Designing a minibinder against 7-methyl-GTP pyrophosphatase

How does a small helical protein grip a surface that mixes oily and charged groups? This site on 7-methyl-GTP pyrophosphatase sets leucines, isoleucines and aromatic rings among arginines and carboxylates. Covering the first kind is favorable, but burying the second without a partner is costly.

The target: MAEAESTPERIVLASRSPYRADLLRRLVPDFKQHPADIDESINAEESPEAYVGRLSREKALAVASACDEPALVIGSDQAAVLDGEILGKPGDLETGVAMLSRAAGHEVRFLTGLCLIDSRFPDRCVEHLDRTRVHFRQFGEDTARRYLEREPALDCAGSFRCEGLGISLFDGIESEDPTALIGLPLIAVARGLRGLGYEI

The starting binder, 78 residues long: HHHDDDDDAFEFFQFFLAATALARFGGGDSARWLIDLAENLLANGEGLSEEEKDFLRAMIAEFEEIDEENQARRRRRR

In silico complex, binder last:
């Protein structure tokens, strides 16, 4: 009888992120991870909000299209935005110092997109966009440099110290769901899964 | 290629910034919750380098200090 299992019980996270996996594990007992290999290029004149939403949807769709069995697929994407510009990943210390120095005294918005797809109906997506505002206090380049020199990729191997976590670069945070900032908005995930008929 | 959400280097940088902001401003239990998250990553996280694990251990120590400060504040307000 197909009606007894109208909603798939299989969950697939369209990400290889251990951080997203750890967050999701708090909501569901079992799931699979399947990386999404998509073109992450931004389209001309695409807003950061539209970009993050689109990538979240495309990641979920790519994985849903590859499923052999019915599954609920979770796609997500995140970007940091300063003055309307998506901040890139720093490739070295000097780029990171410049990036933090630009953020000093400003608000950076972290956008975390979410798309849930029932793989049986891949043209229908349950979507959410989380917006978290992080207020950076005013600080100088030397402060930004000291903060980043504690970053593990820049420290001596085997003896990493996070003593700079006591240095506050931040004046405040405005967040409706703190898990979104880590990588996956769990309130929205739970709501979306329930909306698709998954018992949670 | 500035936006690779699954890039290990970017994930770690993002996690570091996010965790620090939340530990400071996320509410009374945020530091304890972040400690739990970091401990779970150390125990169960796949694909973490030894350098990332050492960083998570250092983060736990720092967040323990923040948690103790928060607990002390609550006791003084009683």
């Amino acid at each position: 009888m197909a009606e007894a299992e109208s909603t798939p019980e299989r969950i697939v996270l369209a990400s290889r992120s251990p951080y997203r996996a750890d967050l999701l594990r708090r909501l569901v007992p079992d799931f699979k991870q399947h990386p999404a290999d998509i073109d992450e290029s931004i389209n001309a004149e695409e807003s950061p909000e539209a970009y993050v939403g689109r990538l979240s949807r495309e990641k979920a769709l790519a994985v849903a299209s590859a499923c052999d069995e019915p599954a609920l697929v979770i796609g997500s994407d995140q970007a940091a935005v300063l003055d309307g510009e998506i901040l890139g990943k720093p490739g070295d210390l000097e780029t990171g110092v410049a990036m933090l120095s630009r953020a000093a005294g400003h608000e950076v918005r972290f956008l975390t997109g979410l798309c849930l797809i029932d793989s049986r109906f891949p043209d229908r997506c349950v979507e959410h966009l989380d917006r978290t505002r992080v207020h950076f206090r005013q600080f100088g380049e030397d402060t930004a440099r000291r903060y980043l020199e504690r970053e593990p990729a820049l420290d001596c191997a085997g003896s990493f110290r996070c003593e700079g976590l006591g240095i506050s670069l931040f004046d405040g945070i405005e967040s409706e769901d703190p898990t979104a900032l880590i990588g996956l908005p769990l309130i929205a995930v739970a709501r979306g899964l329930r909306g698709l008929g998954y018992e949670i | 290629h500035h936006h690779d959400d699954d890039d290990d280097a970017f994930e770690f940088f993002q996690f570091f910034l996010a965790a620090t902001a939340l530990a400071r401003f996320g509410g009374g239990d945020s530091a304890r919750w972040l400690i739990d998250l970091a401990e779970n990553l150390l125990a169960n996280g796949e694909g973490l380098s030894e350098e990332e694990k050492d960083f998570l251990r250092a983060m736990i120590a720092e967040f323990e200090e923040i948690d103790e400060e928060n607990q002390a504040r609550r006791r003084r307000r009683r």

Every structure and outcome here is computed, from models judged where the two chains meet, and none is measured. Each candidate is compared with the baseline, the best design so far. All edits are in the binder.

1. Problem: What do D7E, L17A and T20N do in the first helix? Solution: Predicted binding is essentially unchanged, and the baseline stays. A17 gives up most of the leucine's contact with target Y147 and F170, while N20 adds a hydrogen bond to the backbone of target L165. E7 moves from grazing target K89 to resting against target R16. Gains and losses may cancel.

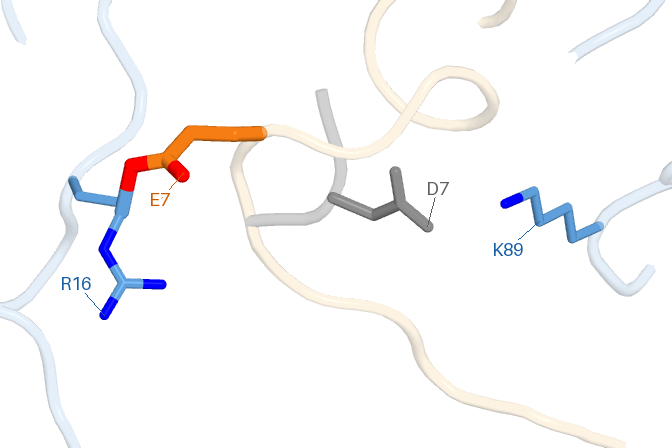
D7E near target R16 and K89, with the old side chain gray, the new one orange and target residues blue. Here and below, any dashes link polar atoms that lie close in one sampled model; a bond that most other predictions lack is treated as absent in the text.

2. Problem: How does the binder fare with E11R in the first helix and L34M in the second? Solution: The pair is predicted to leave stability about where it was, so neither is kept. R11 loses the glutamate's hydrogen bond to target S17 and lies against target P18 and Y19. M34 makes fuller contact with target I182, with no net benefit.

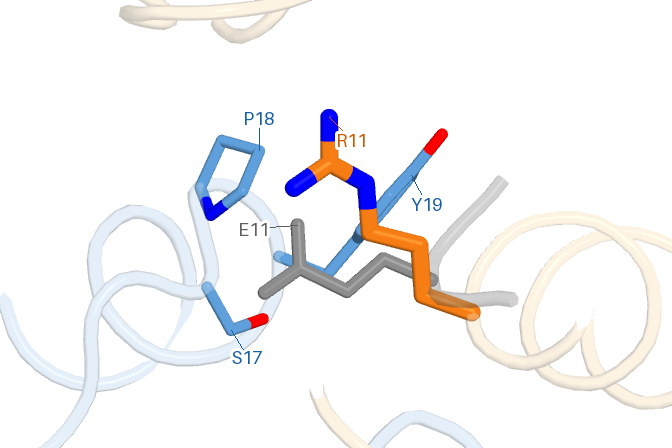
E11R with target S17, P18 and Y19.

3. Problem: What follows from F13H, a smaller, more polar ring in the first helix? Solution: No real change in binding is predicted, and F13 stays. The phenylalanine lies against target P90 and L148, whereas histidine only brushes L148. Binder F10 picks up P90, which may compensate.

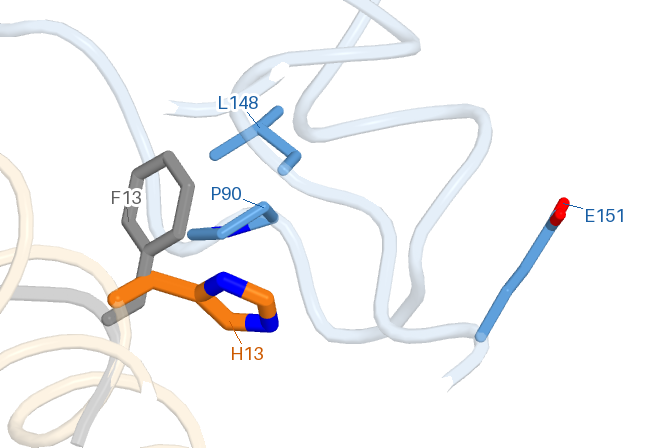
F13H with target P90, L148 and E151.

4. Problem: What happens with F15M, R24T and G26I, all in the first helix? Solution: They are predicted to weaken binding and are dropped. The candidate cannot be placed reliably on the target, so its contacts are unknown. In the baseline, F15 meets target Y19 and I182, R24 hydrogen-bonds to the backbone of target G166, and G26 just reaches target I173. Any of the edits could be responsible.

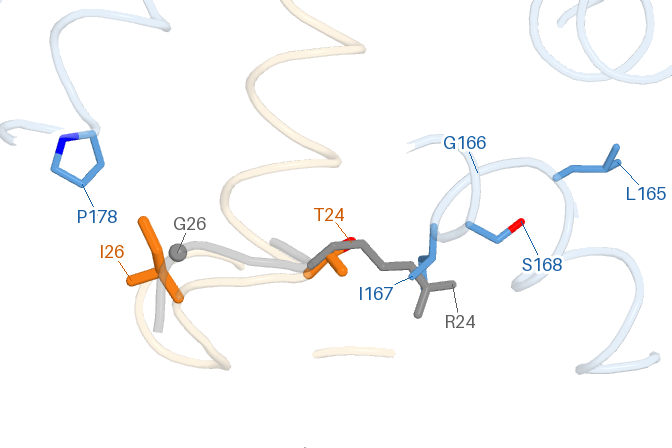
R24T and G26I with target L165, G166, I167, S168 and P178.

5. Problem: What does one extra methylene, D36E, do in the second helix? Solution: It is predicted to stabilize the complex greatly, giving a new baseline. Both acids form a salt bridge with target R26. Elsewhere, binder F16 gains target G164 and binder A21 gains target I173, while binder T20 leaves target F170. The longer arm may let the binder settle differently, but the contacts do not explain so large a gain.

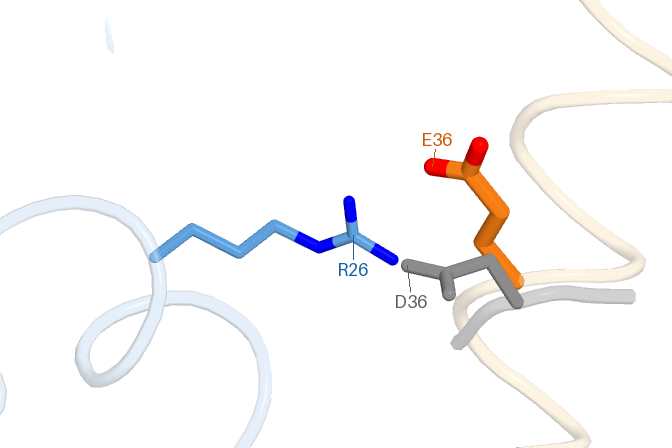
D36E with target R26.

6. Problem: What comes of F15W together with E36M? Solution: This candidate is predicted to destabilize the complex and is set aside. W15 touches the same target residues as the phenylalanine, Y19 and I182, but uncharged M36 cannot keep the salt bridge to target R26. The lost bridge is a plausible cause, though the larger ring may also contribute.

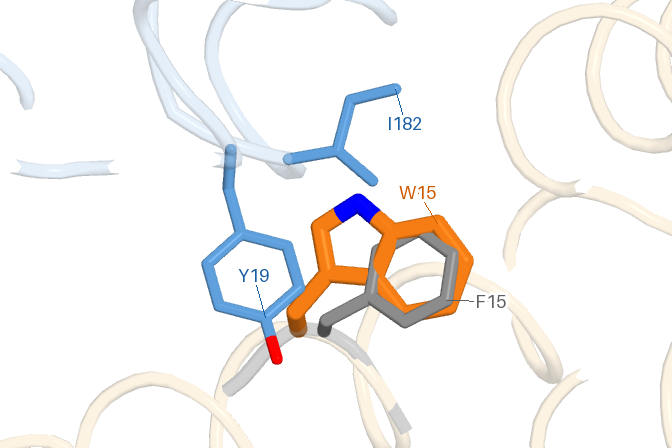
F15W with target Y19 and I182.

7. Problem: What is the effect of T20V, which swaps a hydroxyl for a methyl? Solution: Binding is predicted to weaken sharply, so T20 remains. In this baseline the threonine hydrogen-bonds to target Y147. Valine touches Y147 and target F170 but cannot make that bond, and binder F16 loses target G164 and L165. Since the shape hardly changes, the position probably needs a polar group.

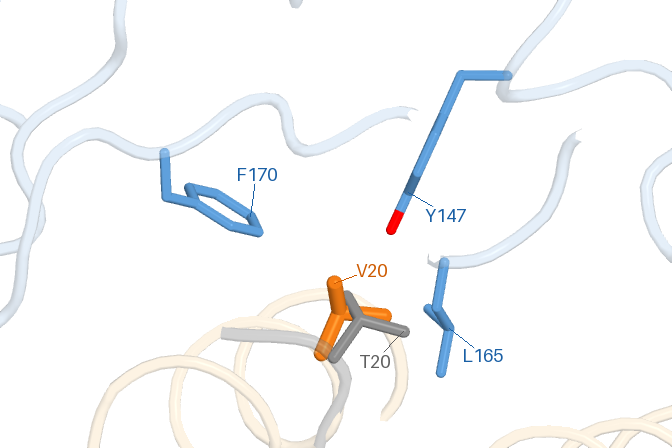
T20V with target Y147, L165 and F170.

8. Problem: How do two new charges in the first helix, F16R and T20D, fare? Solution: Together they are predicted to strengthen binding, and both enter the baseline. D20 keeps the hydrogen bond to target Y147 and adds contact with target F170. Binder R16 trades the ring's contacts with target Y147, L148, G164 and L165 for a hydrogen bond to the Y147 backbone, despite lying near positive target R150. Polar pairing around Y147 may be the benefit, but the credit cannot be divided.

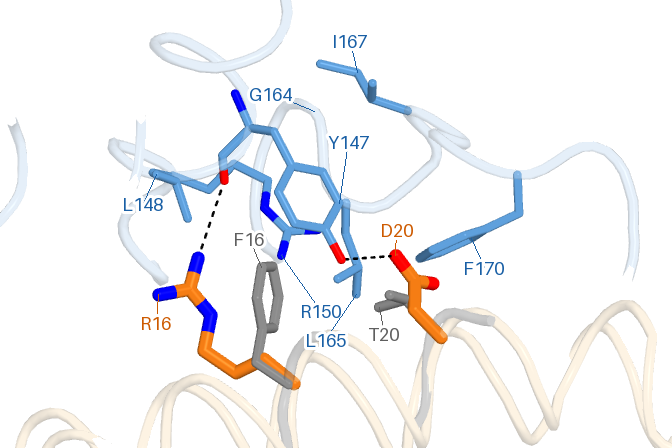
F16R and T20D with target Y147, L148, R150, G164, L165, I167 and F170.

9. Problem: What about one edit in each helix, L22F, L37H and R57Q? Solution: The set is predicted to destabilize the complex severely and is discarded. F22 keeps target P178 and I182 but loses the leucine's hold on target I173 and L181, suggesting a poorer fit. H37 adds a hydrogen bond to target D22. Q57 leaves target F160, as do binder D54 and A58. No single edit can be blamed.

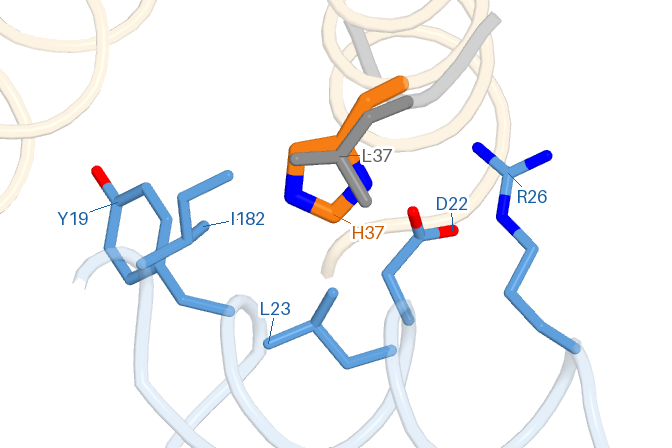
L37H with target Y19, D22, L23, R26 and I182.

10. Problem: What changes with R16K, which keeps the binder's charge? Solution: Predicted stability holds about level, and arginine stays. Lysine loses the hydrogen bond to the backbone of target Y147 and only skims Y147 and target R150. That bond seems dispensable, or its loss is offset by less repulsion from R150.

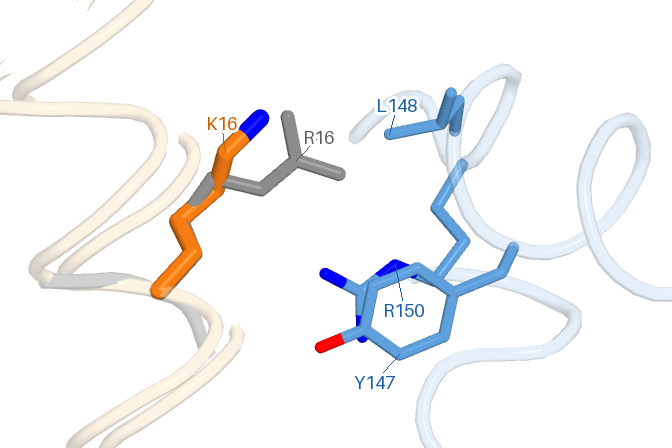
R16K with target Y147, L148 and R150.

11. Problem: What does H2M do in the binder's N-terminal loop? Solution: It makes no appreciable difference to predicted binding and is not adopted. The histidine has no lasting contact, while M2 forms a hydrogen bond from its backbone to target K89. A bond from a presumably flexible tail may be worth little.

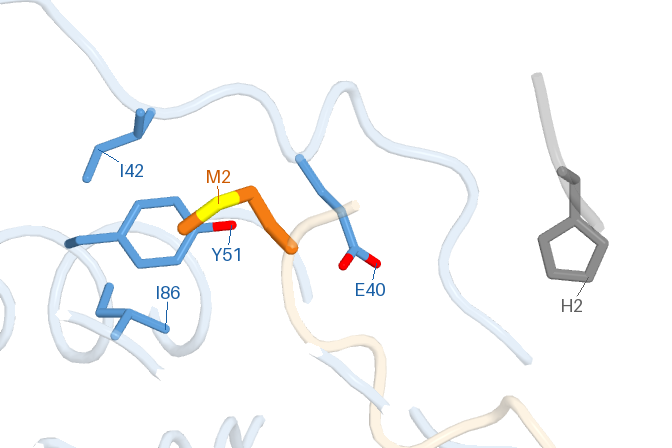
H2M, with the old binder laid onto the new pose, and target E40, I42, Y51 and I86.

12. Problem: What results from R16E, L34M and N40D? Solution: They are predicted to weaken binding greatly, and the baseline stands. E16 replaces the bond to target Y147 with a salt bridge to target R150, and M34 meets target I182. D40, in the second helix, pairs with target R25 but presses against negative target D22. The binder shifts, and its D54 and R57 leave target F160. Repulsion may contribute; new salt bridges evidently guarantee nothing.

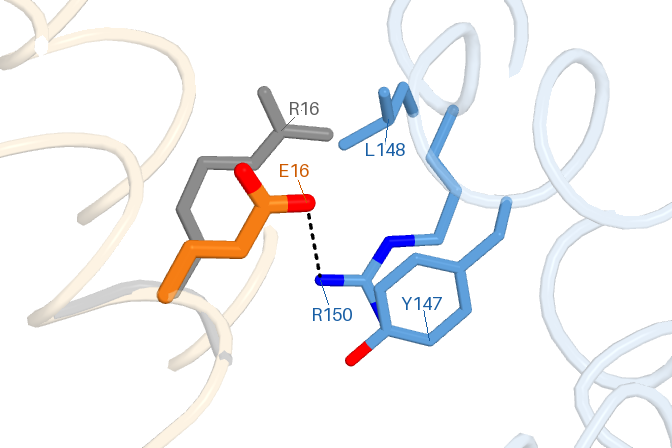
R16E with target Y147, L148 and R150.

13. Problem: How does D4E, in the N-terminal loop, affect the complex? Solution: The prediction is neutral, so D4 remains. Either acid makes only glancing contact with target R16, which probably leaves the extra length little to do.

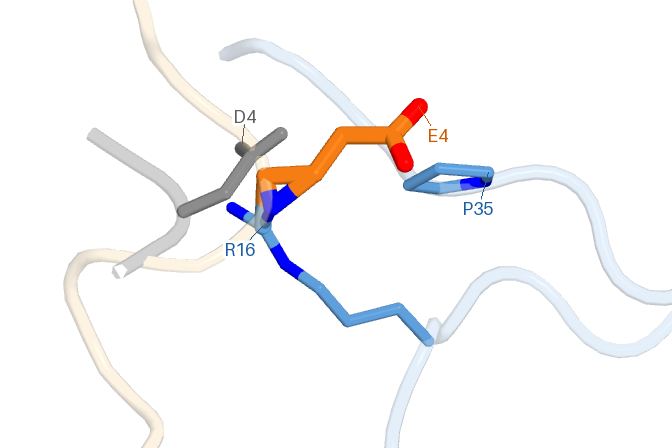
D4E with target R16 and P35.

14. Problem: What if D4E comes with F15L and R57M? Solution: The combination is predicted to destabilize the complex and is not kept. L15 still meets target Y19 and I182, but M57 loses target F160 and E4 has no stable partner. The binder moves, and its A18 leaves I182. As D4E alone is neutral, suspicion falls on the other two edits.

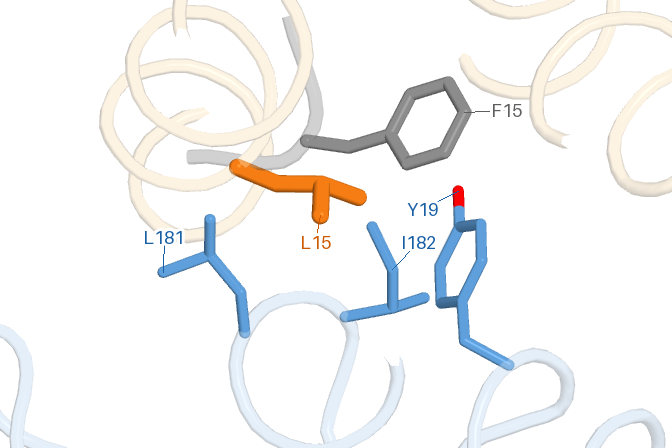
F15L with target Y19, L181 and I182.

15. Problem: What do F10E and F25K do in the first helix? Solution: Binding is predicted to weaken drastically, and both are dropped. No dependable binding arrangement emerges. In the baseline, F10 lies against target K89 and P90, and F25 spans target F170 to I173. Putting charges at these contacts may be costly, though either edit could dominate.

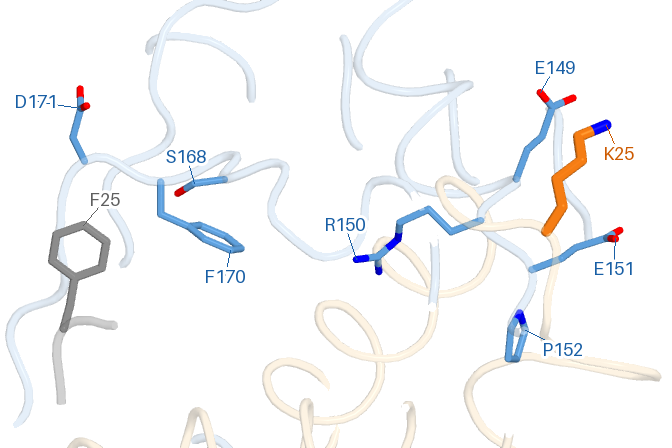
F25K, with the variant laid onto the earlier design's pose, and target E149, R150, E151, P152, S168, F170 and D171.

16. Problem: What happens when D4E is paired with F15E? Solution: A large destabilization of the complex is predicted, leaving the baseline in place. E15 gives up target Y19 and I182, and E4 again lacks a partner. The binder shifts, its F10 and E11 losing target K89, S17 and Y19. With D4E neutral alone, the likely cause is a carboxylate replacing a ring at a hydrophobic patch.

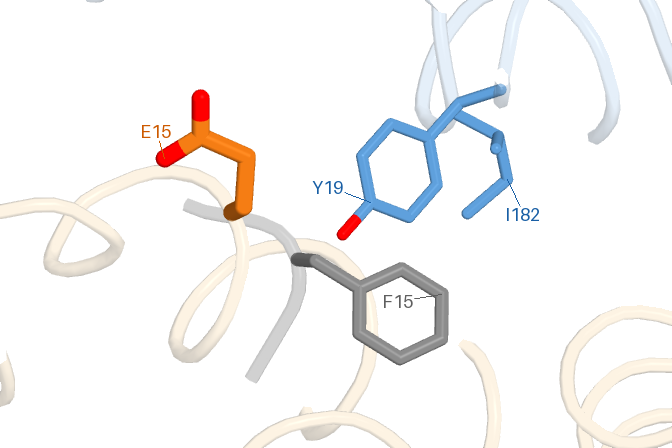
F15E with target Y19 and I182.

17. Problem: How does the binder respond to F25A, L48I and F55E? Solution: These edits are predicted to strengthen binding, and all are carried forward. A25 keeps target G172 and I173 while releasing F170 and D171, so a ring is not essential there. I48, in a loop, sits more firmly against target P18. In the third helix, E55 exchanges the ring's contacts with target R150, C162 and L165 for a salt bridge to R150 and contact with target P152. That pairing is an appealing explanation, but it is not tested alone.

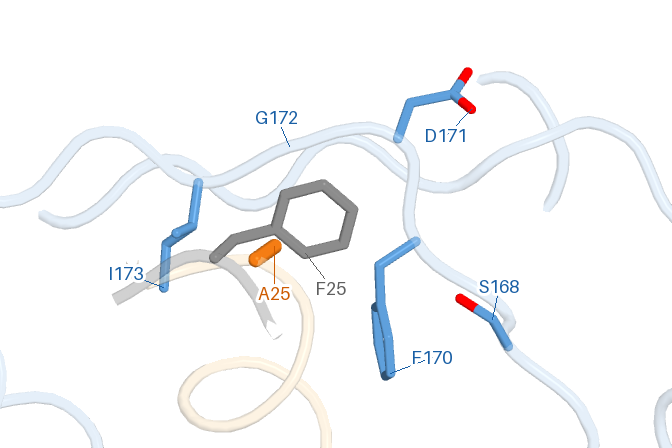
F25A with target S168, F170, D171, G172 and I173.

The best design is this last candidate, carrying F16R, T20D, F25A, D36E, L48I and F55E. It is confidently modelled and predicted to bind far more strongly than the start.

Its sequence: HHHDDDDDAFEFFQFRLAADALARAGGGDSARWLIELAENLLANGEGISEEEKDELRAMIAEFEEIDEENQARRRRRR

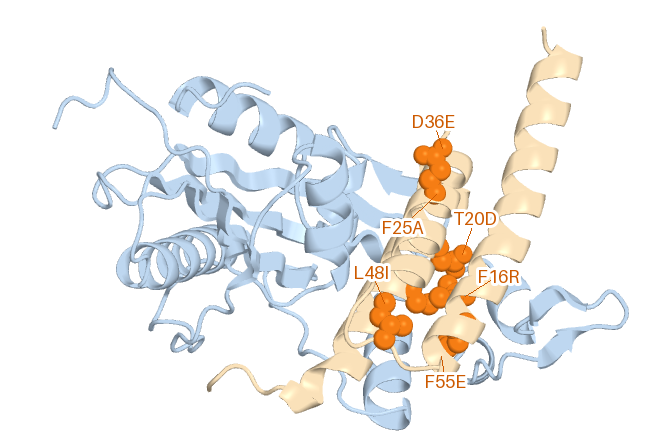
The whole final complex, target pale blue and binder pale orange, with side chains that differ from the start as orange spheres.

What does this target want? The predictions favor a hydrophobic core on the binder's first helix: F15 against target Y19 and I182, with A18 and L22 against target L181 and I182. Every candidate that replaces F15 fares worse, although each carries other edits. The second helix adds nonpolar contacts through L37 and L41, while alanine suffices at binder position 25.

Around that core, the predictions favor a hydrogen-bonding side chain at binder position 20 for target Y147, and arginine or lysine at 16. Glutamate is favored at 36, although its bridge to target R26 is not evident in the final model. Less certainly, they favor glutamate at 55 for target R150 and keeping R57 against target F160.

The clearest things to avoid are valine at binder position 20 and an acid at 15. Charges at 10 and 25, acids at 16 and 40, and a ring at 22 are suspect, though seen only in combinations. The edits tried alone in the N-terminal loop bring no predicted gain.